The target is a bacterial anti-sigma factor antagonist: MATVNVEQTQQGVVLKIDGRFDFNLHGEFRDAYEGALRENEPAKFIIDMAGTEYMDSSALGMLLILRDRLGCNSNRQVIVNCNKDILEILQVSNFDKLFTIQ

The starting binder is a nanobody: EVQLVESGGGVVQPGGSLRLSCVASRITSPLQFMAWYRQTPGNQRDWLATIFLGGGALYADSVKGRFTVSRDNAKNTVYLQMNSLRPEDTALYYCRDLLHGYWGQGTLVTVSS

Predicted starting complex, target first:
């Protein structure tokens, strides 16, 4: 079971992804960032993966869709708190060239 | 260098259907993430749909149920089937290699009364 939790902070909007980041989370993920964009124009989105256990190719696609929505500027998306397995997926997929990963 | 060419645009009556094609060339394997966007004058390009290599698809709420994306990997082609077209669907339609950032030149769809 997976969830997306939205938190507004001084540094931007945090999208906290808990559990499996896969195709089943698509609607919730899109609703989260579209809702935030309607309410404000946040300087950045922080994708917090501290609770993310699993990520697949559909999750990579969802991140690319958000990146295009924000204008393809890596400064507007930051991915944080990846475990070792998820960090490896991002690096092998060359997502470290498209996103700031901390 | 990947090259994307859209086709199938044209003029259609409200309620009608069109099928757009996007052919990818100069590739060694089928592209992982292919997407359709559209653009109306004075606006940003709007994401419509993404199709994964395995055939799964994601849709924007504005087109869900009316548009269907599909692919034929043997032909390196992605399709957008557009049904129940409305005047607000009038736009320049683009396909995109979402991972590598390549765009096609676009194909114009006009839905006129």
């Amino acid at each position: 079971m997976a969830t997306v939790n939205v938190e507004q902070t001084q540094q931007g909007v945090v999208l906290k992804i808990d559990g499996r980041f896969d195709f089943n989370l698509h609607g919730e993920f899109r609703d989260a960032y579209e809702g935030a964009l309607r309410e404000n124009e946040p300087a950045k989105f922080i994708i917090d993966m501290a609770g993310t256990e699993y990520m697949d190719s559909s999750a990579l696609g969802m991140l690319l869709i958000l990146r295009d929505r924000l204008g393809c500027n890596s400064n507007r998306q930051v991915i944080v708190n990846c475990n070792k397995d998820i960090l490896e997926i991002l690096q092998v997929s060359n997502f470290d060239k498209l996103f700031t990963i901390q | 260098e990947v090259q994307l060419v859209e086709s199938g645009g044209g003029v259609v009556q409200p309620g009608g259907s069109l099928r757009l094609s996007c052919v990818a060339s100069r590739i060694t394997s089928p592209l992982q993430f292919m997407a359709w966007y559209r653009q109306t004058p004075g606006n940003q390009r709007d994401w419509l749909a993404t199709i994964f290599l395995g055939g799964g698809a994601l849709y924007a709420d504005s087109v869900k149920g009316r548009f269907t994306v599909s692919r034929d990997n043997a032909k390196n082609t992605v399709y957008l089937q557009m049904n129940s077209l409305r005047p607000e669907d009038t736009a320049l339609y683009y396909c995109r290699d979402l991972l590598h950032g390549y765009w096609g030149q676009g194909t114009l769809v006009t839905v006129s009364s």

The site is largely helical. It includes the target's Phe23, His26 and Arg30, and a stretch from Ser57 to Asp68 with a greasy center at Leu60, Gly61, Leu64 and Ile65. The nanobody meets it with all three CDR loops and part of its framework.

Numbering is sequential along each chain, and every mutation is in the nanobody. All structures and binding changes here are computed predictions, unconfirmed by measurement. Each design is built on, and compared with, the best so far, called the working design.

## Design 1

Leu58, in CDR2, rests against the target's Phe23 and His26. What does Leu58Tyr do?

Prediction: It ranks lower, with no reliable binding pose. A rigid, polar-tipped ring may suit this spot less than leucine.

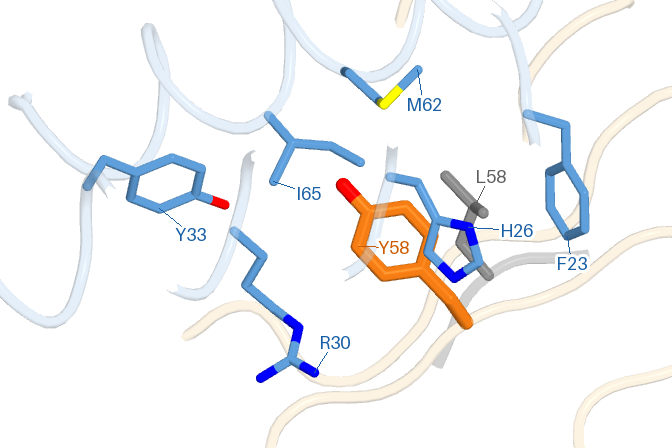
Leu58Tyr near the target's Phe23 and His26, with the old side chain gray, the new one orange and target residues blue. These views use one predicted model apiece and draw its polar contacts as dashes; the description keeps to bonds found in a majority of the models.

## Design 2

Phe33, in CDR1, covers the target's Ser57, Leu60, Gly61 and Leu64. How does Phe33Ser fare?

Prediction: The design ranks lower, and its placement is uncertain. Serine is probably too small and polar to cover this patch.

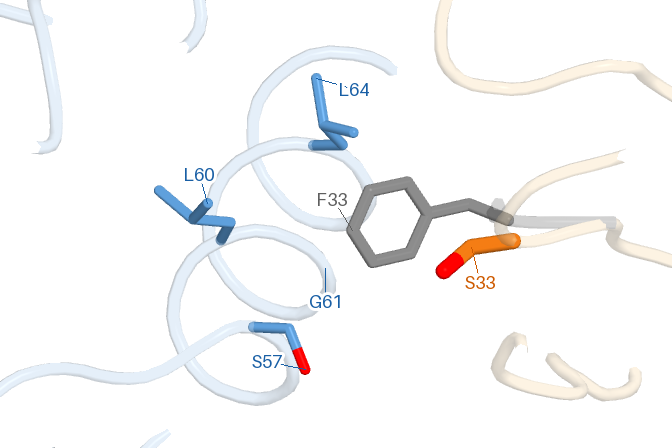
Phe33Ser, laid onto the earlier pose, by the target's Leu60, Gly61 and Leu64.

## Design 3

Phe52, in CDR2, touches the target's Ser58. What follows from Phe52Leu?

Prediction: It ranks higher and becomes the working design. Leucine keeps the contact, while the nanobody's Arg96 and Leu98 now press against the target's Asp68. The smaller side chain may let the nanobody settle more snugly.

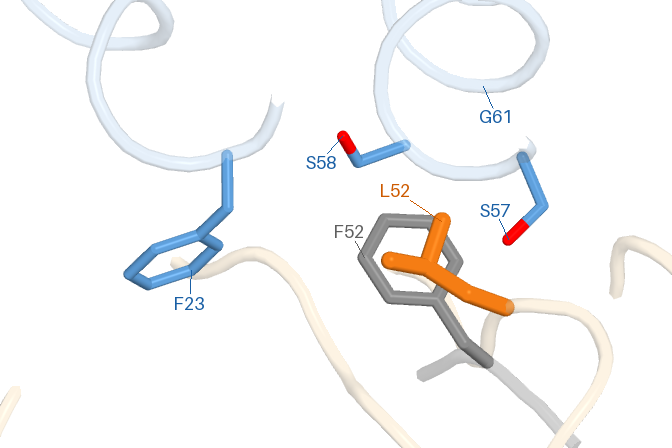
Phe52Leu beside the target's Ser57 and Ser58.

## Design 4

Phe33 now lies over the target's Leu60, Gly61 and Leu64. What about the larger ring of Phe33Trp?

Prediction: This one ranks lower. Tryptophan keeps those contacts and reaches the target's Ser57, but the nanobody's Leu99 loses the target's Leu64. Extra bulk seems to disturb neighboring packing.

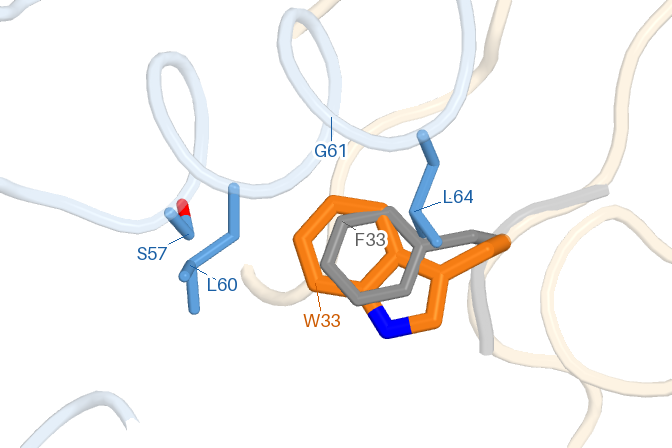
Phe33Trp with the target's Ser57, Leu60, Gly61 and Leu64.

## Design 5

Leu58 still meets the target's Phe23 and His26. What happens with Leu58Pro?

Prediction: The ranking falls far lower, and no dependable pose emerges. Proline has less reach and may distort the backbone.

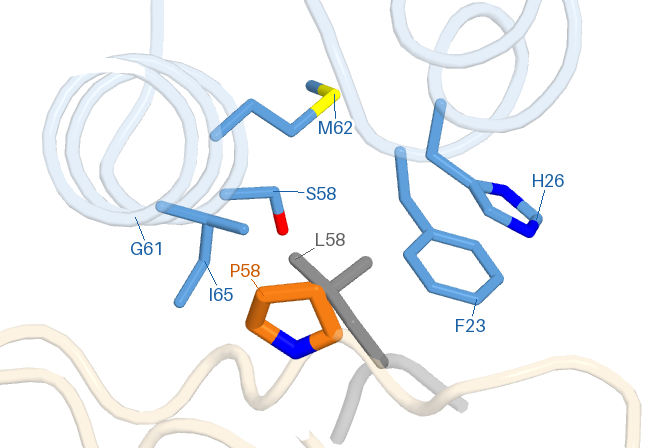
Leu58Pro near the target's Phe23 and His26.

## Design 6

Tyr59, in CDR2, only grazes the target's His26. Does Tyr59Leu matter?

Prediction: It ranks far lower, without a clear pose. So faint a contact does not explain this; tyrosine may support the nanobody's own structure.

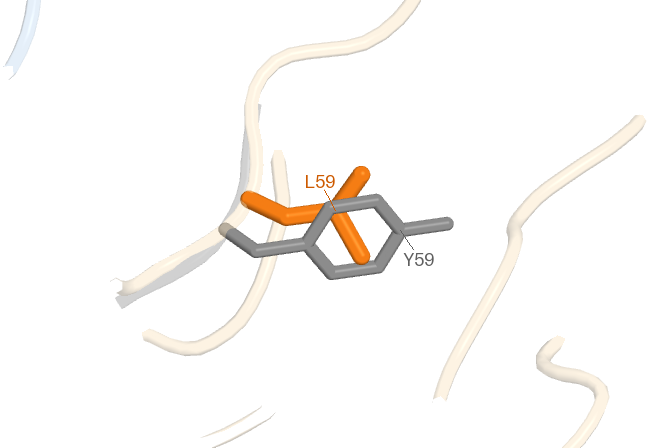
Tyr59Leu, with no target residue close enough to draw.

## Design 7

Leu58Ile puts an isomer in place of the leucine facing the target's Phe23 and His26. How do the two compare?

Prediction: Isoleucine ranks far lower and leaves the docking uncertain. It is similarly greasy but branches nearer the backbone, so shape appears to matter.

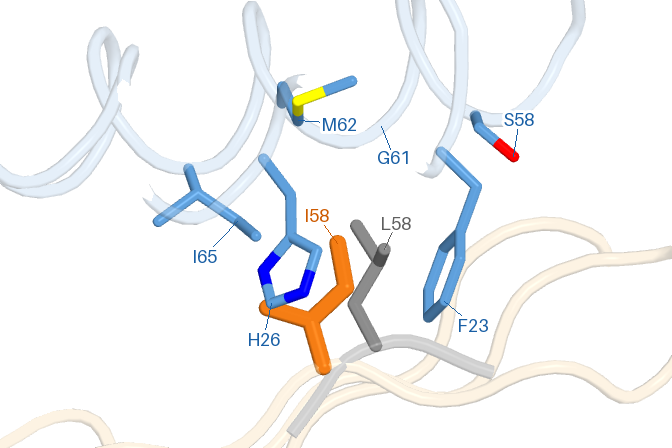
Leu58Ile near the target's Phe23 and His26.

## Design 8

Leu98, in CDR3, contacts the target's Leu64 and Asp68. What does the positive charge of Leu98Lys bring?

Prediction: The design ranks far lower, with no settled pose. Any attraction to the aspartate may be outweighed by placing a charge beside the target's Leu64.

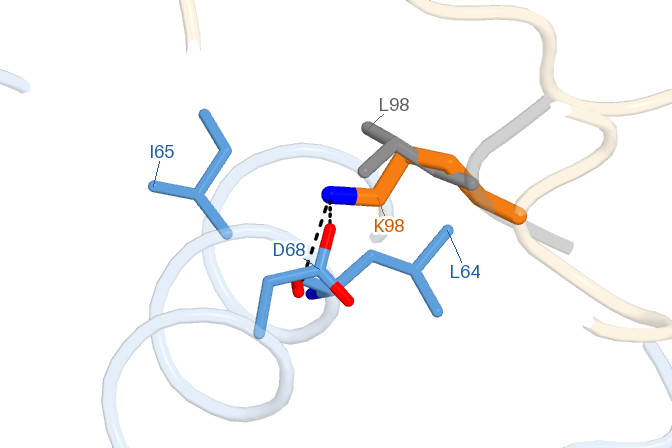
Leu98Lys by the target's Leu64, Ile65 and Asp68.

## Design 9

Leu53, in CDR2, touches the target's Ser57 and hydrogen-bonds to it through the backbone. In CDR3, Arg96 forms a salt bridge with the target's Asp68, and Leu99 contacts the target's Leu64. How do Leu53Val, Arg96Gln and Leu99Asp fare together?

Prediction: They rank far lower and yield no trustworthy pose. Losing the salt bridge or bringing acid to a greasy surface could each hurt, but the effects cannot be separated.

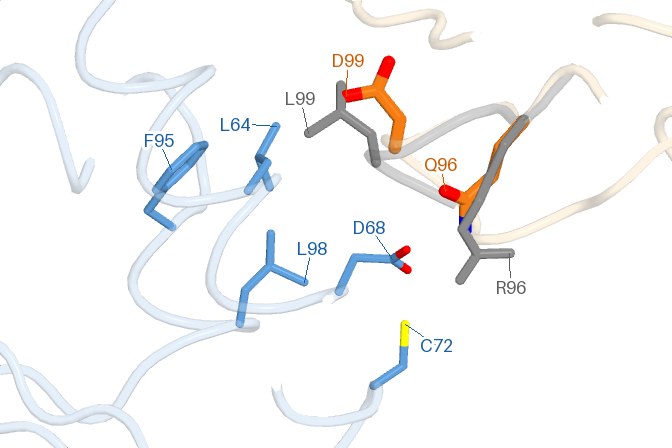
Arg96Gln and Leu99Asp, laid onto the earlier pose, near the target's Leu64, Asp68 and Phe95.

## Design 10

Leu58Glu swaps the leucine against the target's Phe23 and His26 for an acid. What results?

Prediction: It ranks far lower, with its position unresolved. A carboxylate is probably a poor partner for the phenylalanine ring.

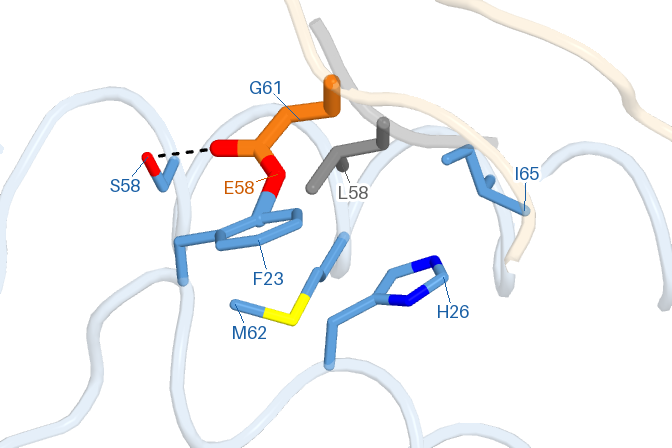
Leu58Glu near the target's Phe23 and His26.

## Design 11

In CDR2, Leu52 touches the target's Ser58, while Gly54 and Gly56 make no lasting target contact. What do Leu52Phe, Gly54Asp and Gly56Thr do?

Prediction: The trio ranks far lower and finds no convincing pose. Restoring phenylalanine undoes an earlier gain, and the loop may also need its glycines to turn.

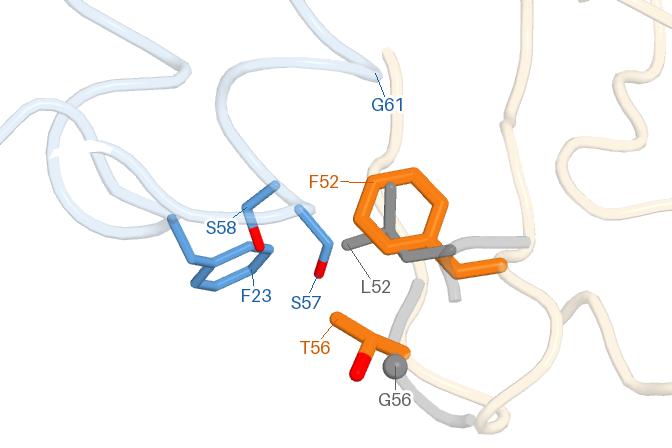
Leu52Phe and Gly56Thr, with the target's Phe23, Ser57 and Ser58.

## Design 12

Phe33Arg puts a long, charged side chain where the ring covers the target's Leu60, Gly61 and Leu64. How does it rank?

Prediction: Far lower, and without a reliable pose. This patch offers no acid to compensate for burying the charge.

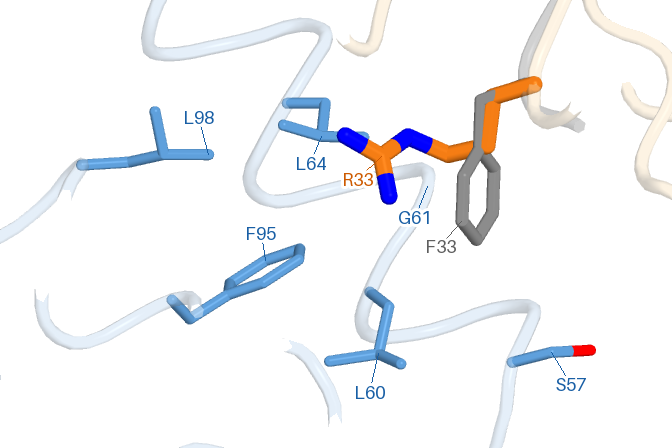
Phe33Arg, laid onto the earlier pose, by the target's Leu60, Leu64 and Phe95.

## Design 13

Phe33Leu, Leu52Val and Leu58Tyr alter the contacts with, respectively, the target's Leu60, Gly61 and Leu64, its Ser58, and its Phe23 and His26. What is their joint effect?

Prediction: This design ranks far lower, its docking in doubt. Leu58Tyr has already ranked lower alone; the shares of the other two are unknown.

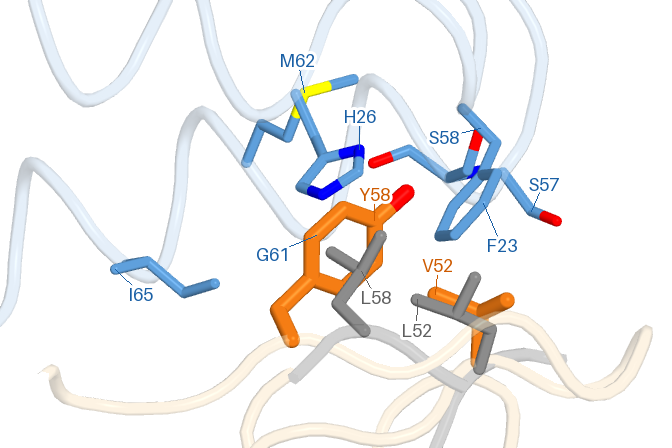
Leu52Val and Leu58Tyr near the target's Phe23, His26 and Ser58.

## Design 14

Leu52Phe, Gly54Asp and Gly56Ile again change the residue on the target's Ser58 and the two glycines without steady contacts. Does isoleucine make a difference?

Prediction: This combination also ranks far lower, with no clear pose. The mutations shared with design 11, or any loss of Gly56, could be responsible.

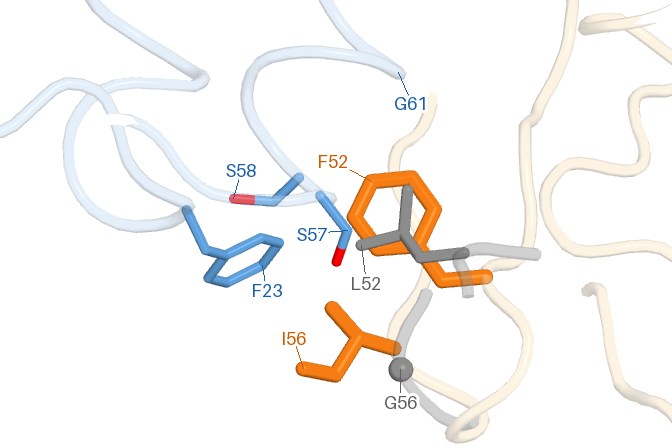
Leu52Phe and Gly56Ile, with the target's Phe23, Ser57 and Ser58.

## Design 15

Phe33His keeps a ring at the position facing the target's Leu60, Gly61 and Leu64. How does that go?

Prediction: Histidine ranks far lower and gives no dependable placement. The patch seems to prefer phenylalanine's size and nonpolar face.

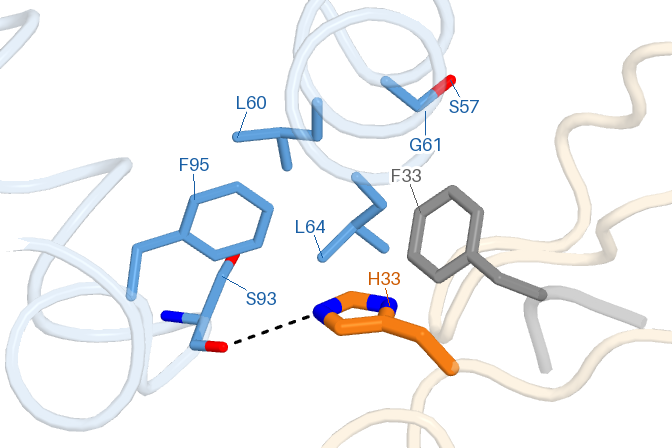
Phe33His by the target's Leu60, Gly61 and Leu64.

## Design 16

Leu98 lies against the target's Leu64 and Asp68. What does Leu98Phe change?

Prediction: It ranks far lower, and the pose is uncertain. The contacts do not say why, though a wholly nonpolar ring may sit poorly beside the aspartate.

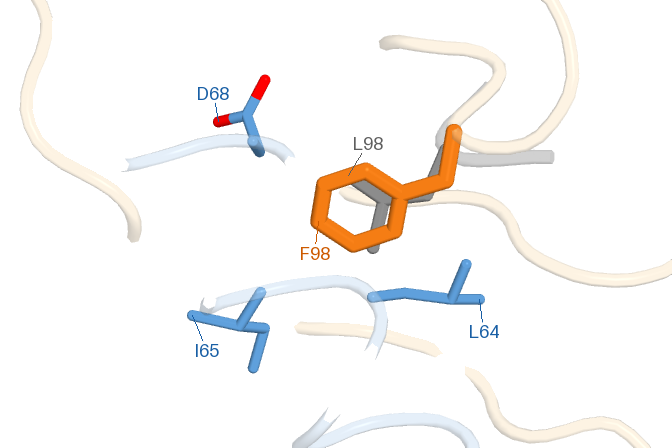
Leu98Phe by the target's Leu64, Ile65 and Asp68.

## Design 17

Gly55, in CDR2, has no persistent contact with the target. What comes of Gly55Asp?

Prediction: It ranks higher and joins Phe52Leu in the working design. Aspartate makes no steady contact either, so the interface does not explain the gain. It may steady the loop's turn.

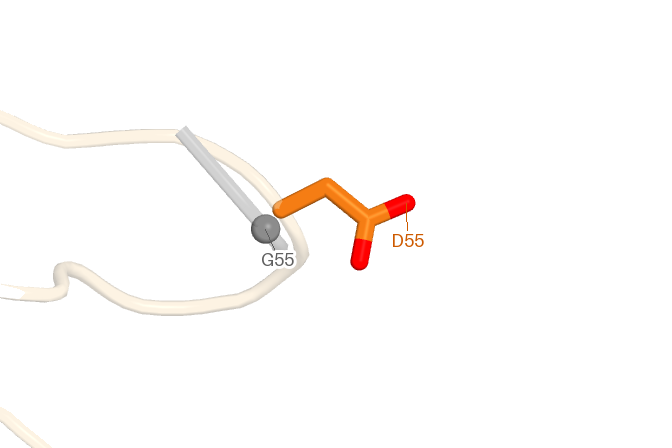
Gly55Asp, with no target residue close enough to draw.

## Design 18

In CDR2, Thr50 brushes the target's Ile65 and Leu53 touches its Ser57, while Leu98 meets its Leu64 and Asp68. How do Thr50Ile, Leu53Thr and Leu98Tyr fare?

Prediction: Together they rank higher, and all are kept. Ile50 sits against the target's Gly61, Thr53 touches and hydrogen-bonds to its Ser57, and Tyr98 spans its Leu64, Ile65 and Asp68. The nanobody's Trp47 loses the target's Arg30, and Leu99 loses the target's Leu64. Better coverage of the helix may outweigh those losses. Given the result for Leu98Phe, tyrosine may depend on its hydroxyl or on the accompanying mutations; none can be credited alone.

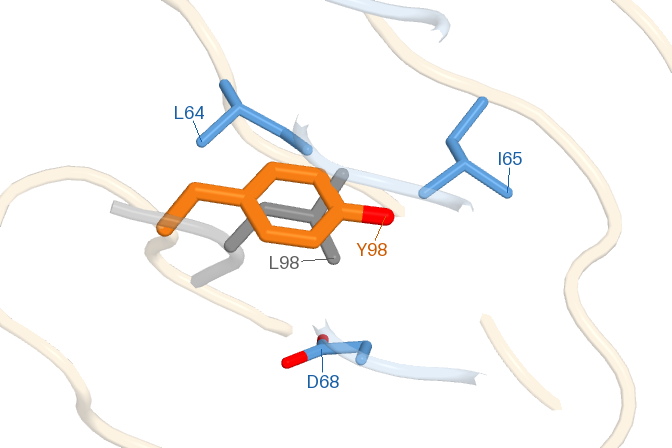
Leu98Tyr against the target's Leu64, Ile65 and Asp68.

## The best design

Design 18 is the best overall: EVQLVESGGGVVQPGGSLRLSCVASRITSPLQFMAWYRQTPGNQRDWLAIILTGDGALYADSVKGRFTVSRDNAKNTVYLQMNSLRPEDTALYYCRDYLHGYWGQGTLVTVSS

It carries Thr50Ile, Phe52Leu, Leu53Thr, Gly55Asp and Leu98Tyr. It ranks far higher than the start in predicted binding, and its interface is modelled with confidence.

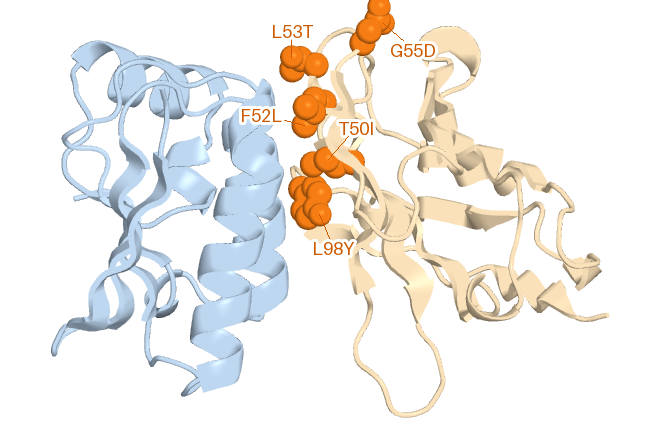
The final complex, with the target pale blue, the nanobody pale orange and the changed side chains as orange spheres.

## What this target wants

The predictions favor closely fitted nonpolar side chains at the center: Phe33 over the target's Leu60, Gly61 and Leu64, Leu58 against its Phe23 and His26, and leucine over phenylalanine at position 52, beside its Ser57 and Ser58. Ile50, Thr53 and Tyr98 are favored as a set, and Asp55 helps without steady contact.

Polar pairings complete the modelled interface. The nanobody's Tyr37 hydrogen-bonds to the target's Asp68, and Arg96 forms a salt bridge with the same residue, despite lying near the target's Arg67. The nanobody's Asp61 pairs with the target's Arg30, while Trp47 lies against the target's His26 and Ile65.

The predictions argue against charge at binder positions 33, 58 and 98, against even similar replacements for Phe33 or Leu58, and against Leu98Phe or Tyr59Leu alone. Changes to Gly54, Gly56, Arg96 and Leu99 also call for caution, though these rank lower only in combinations and are untested singly.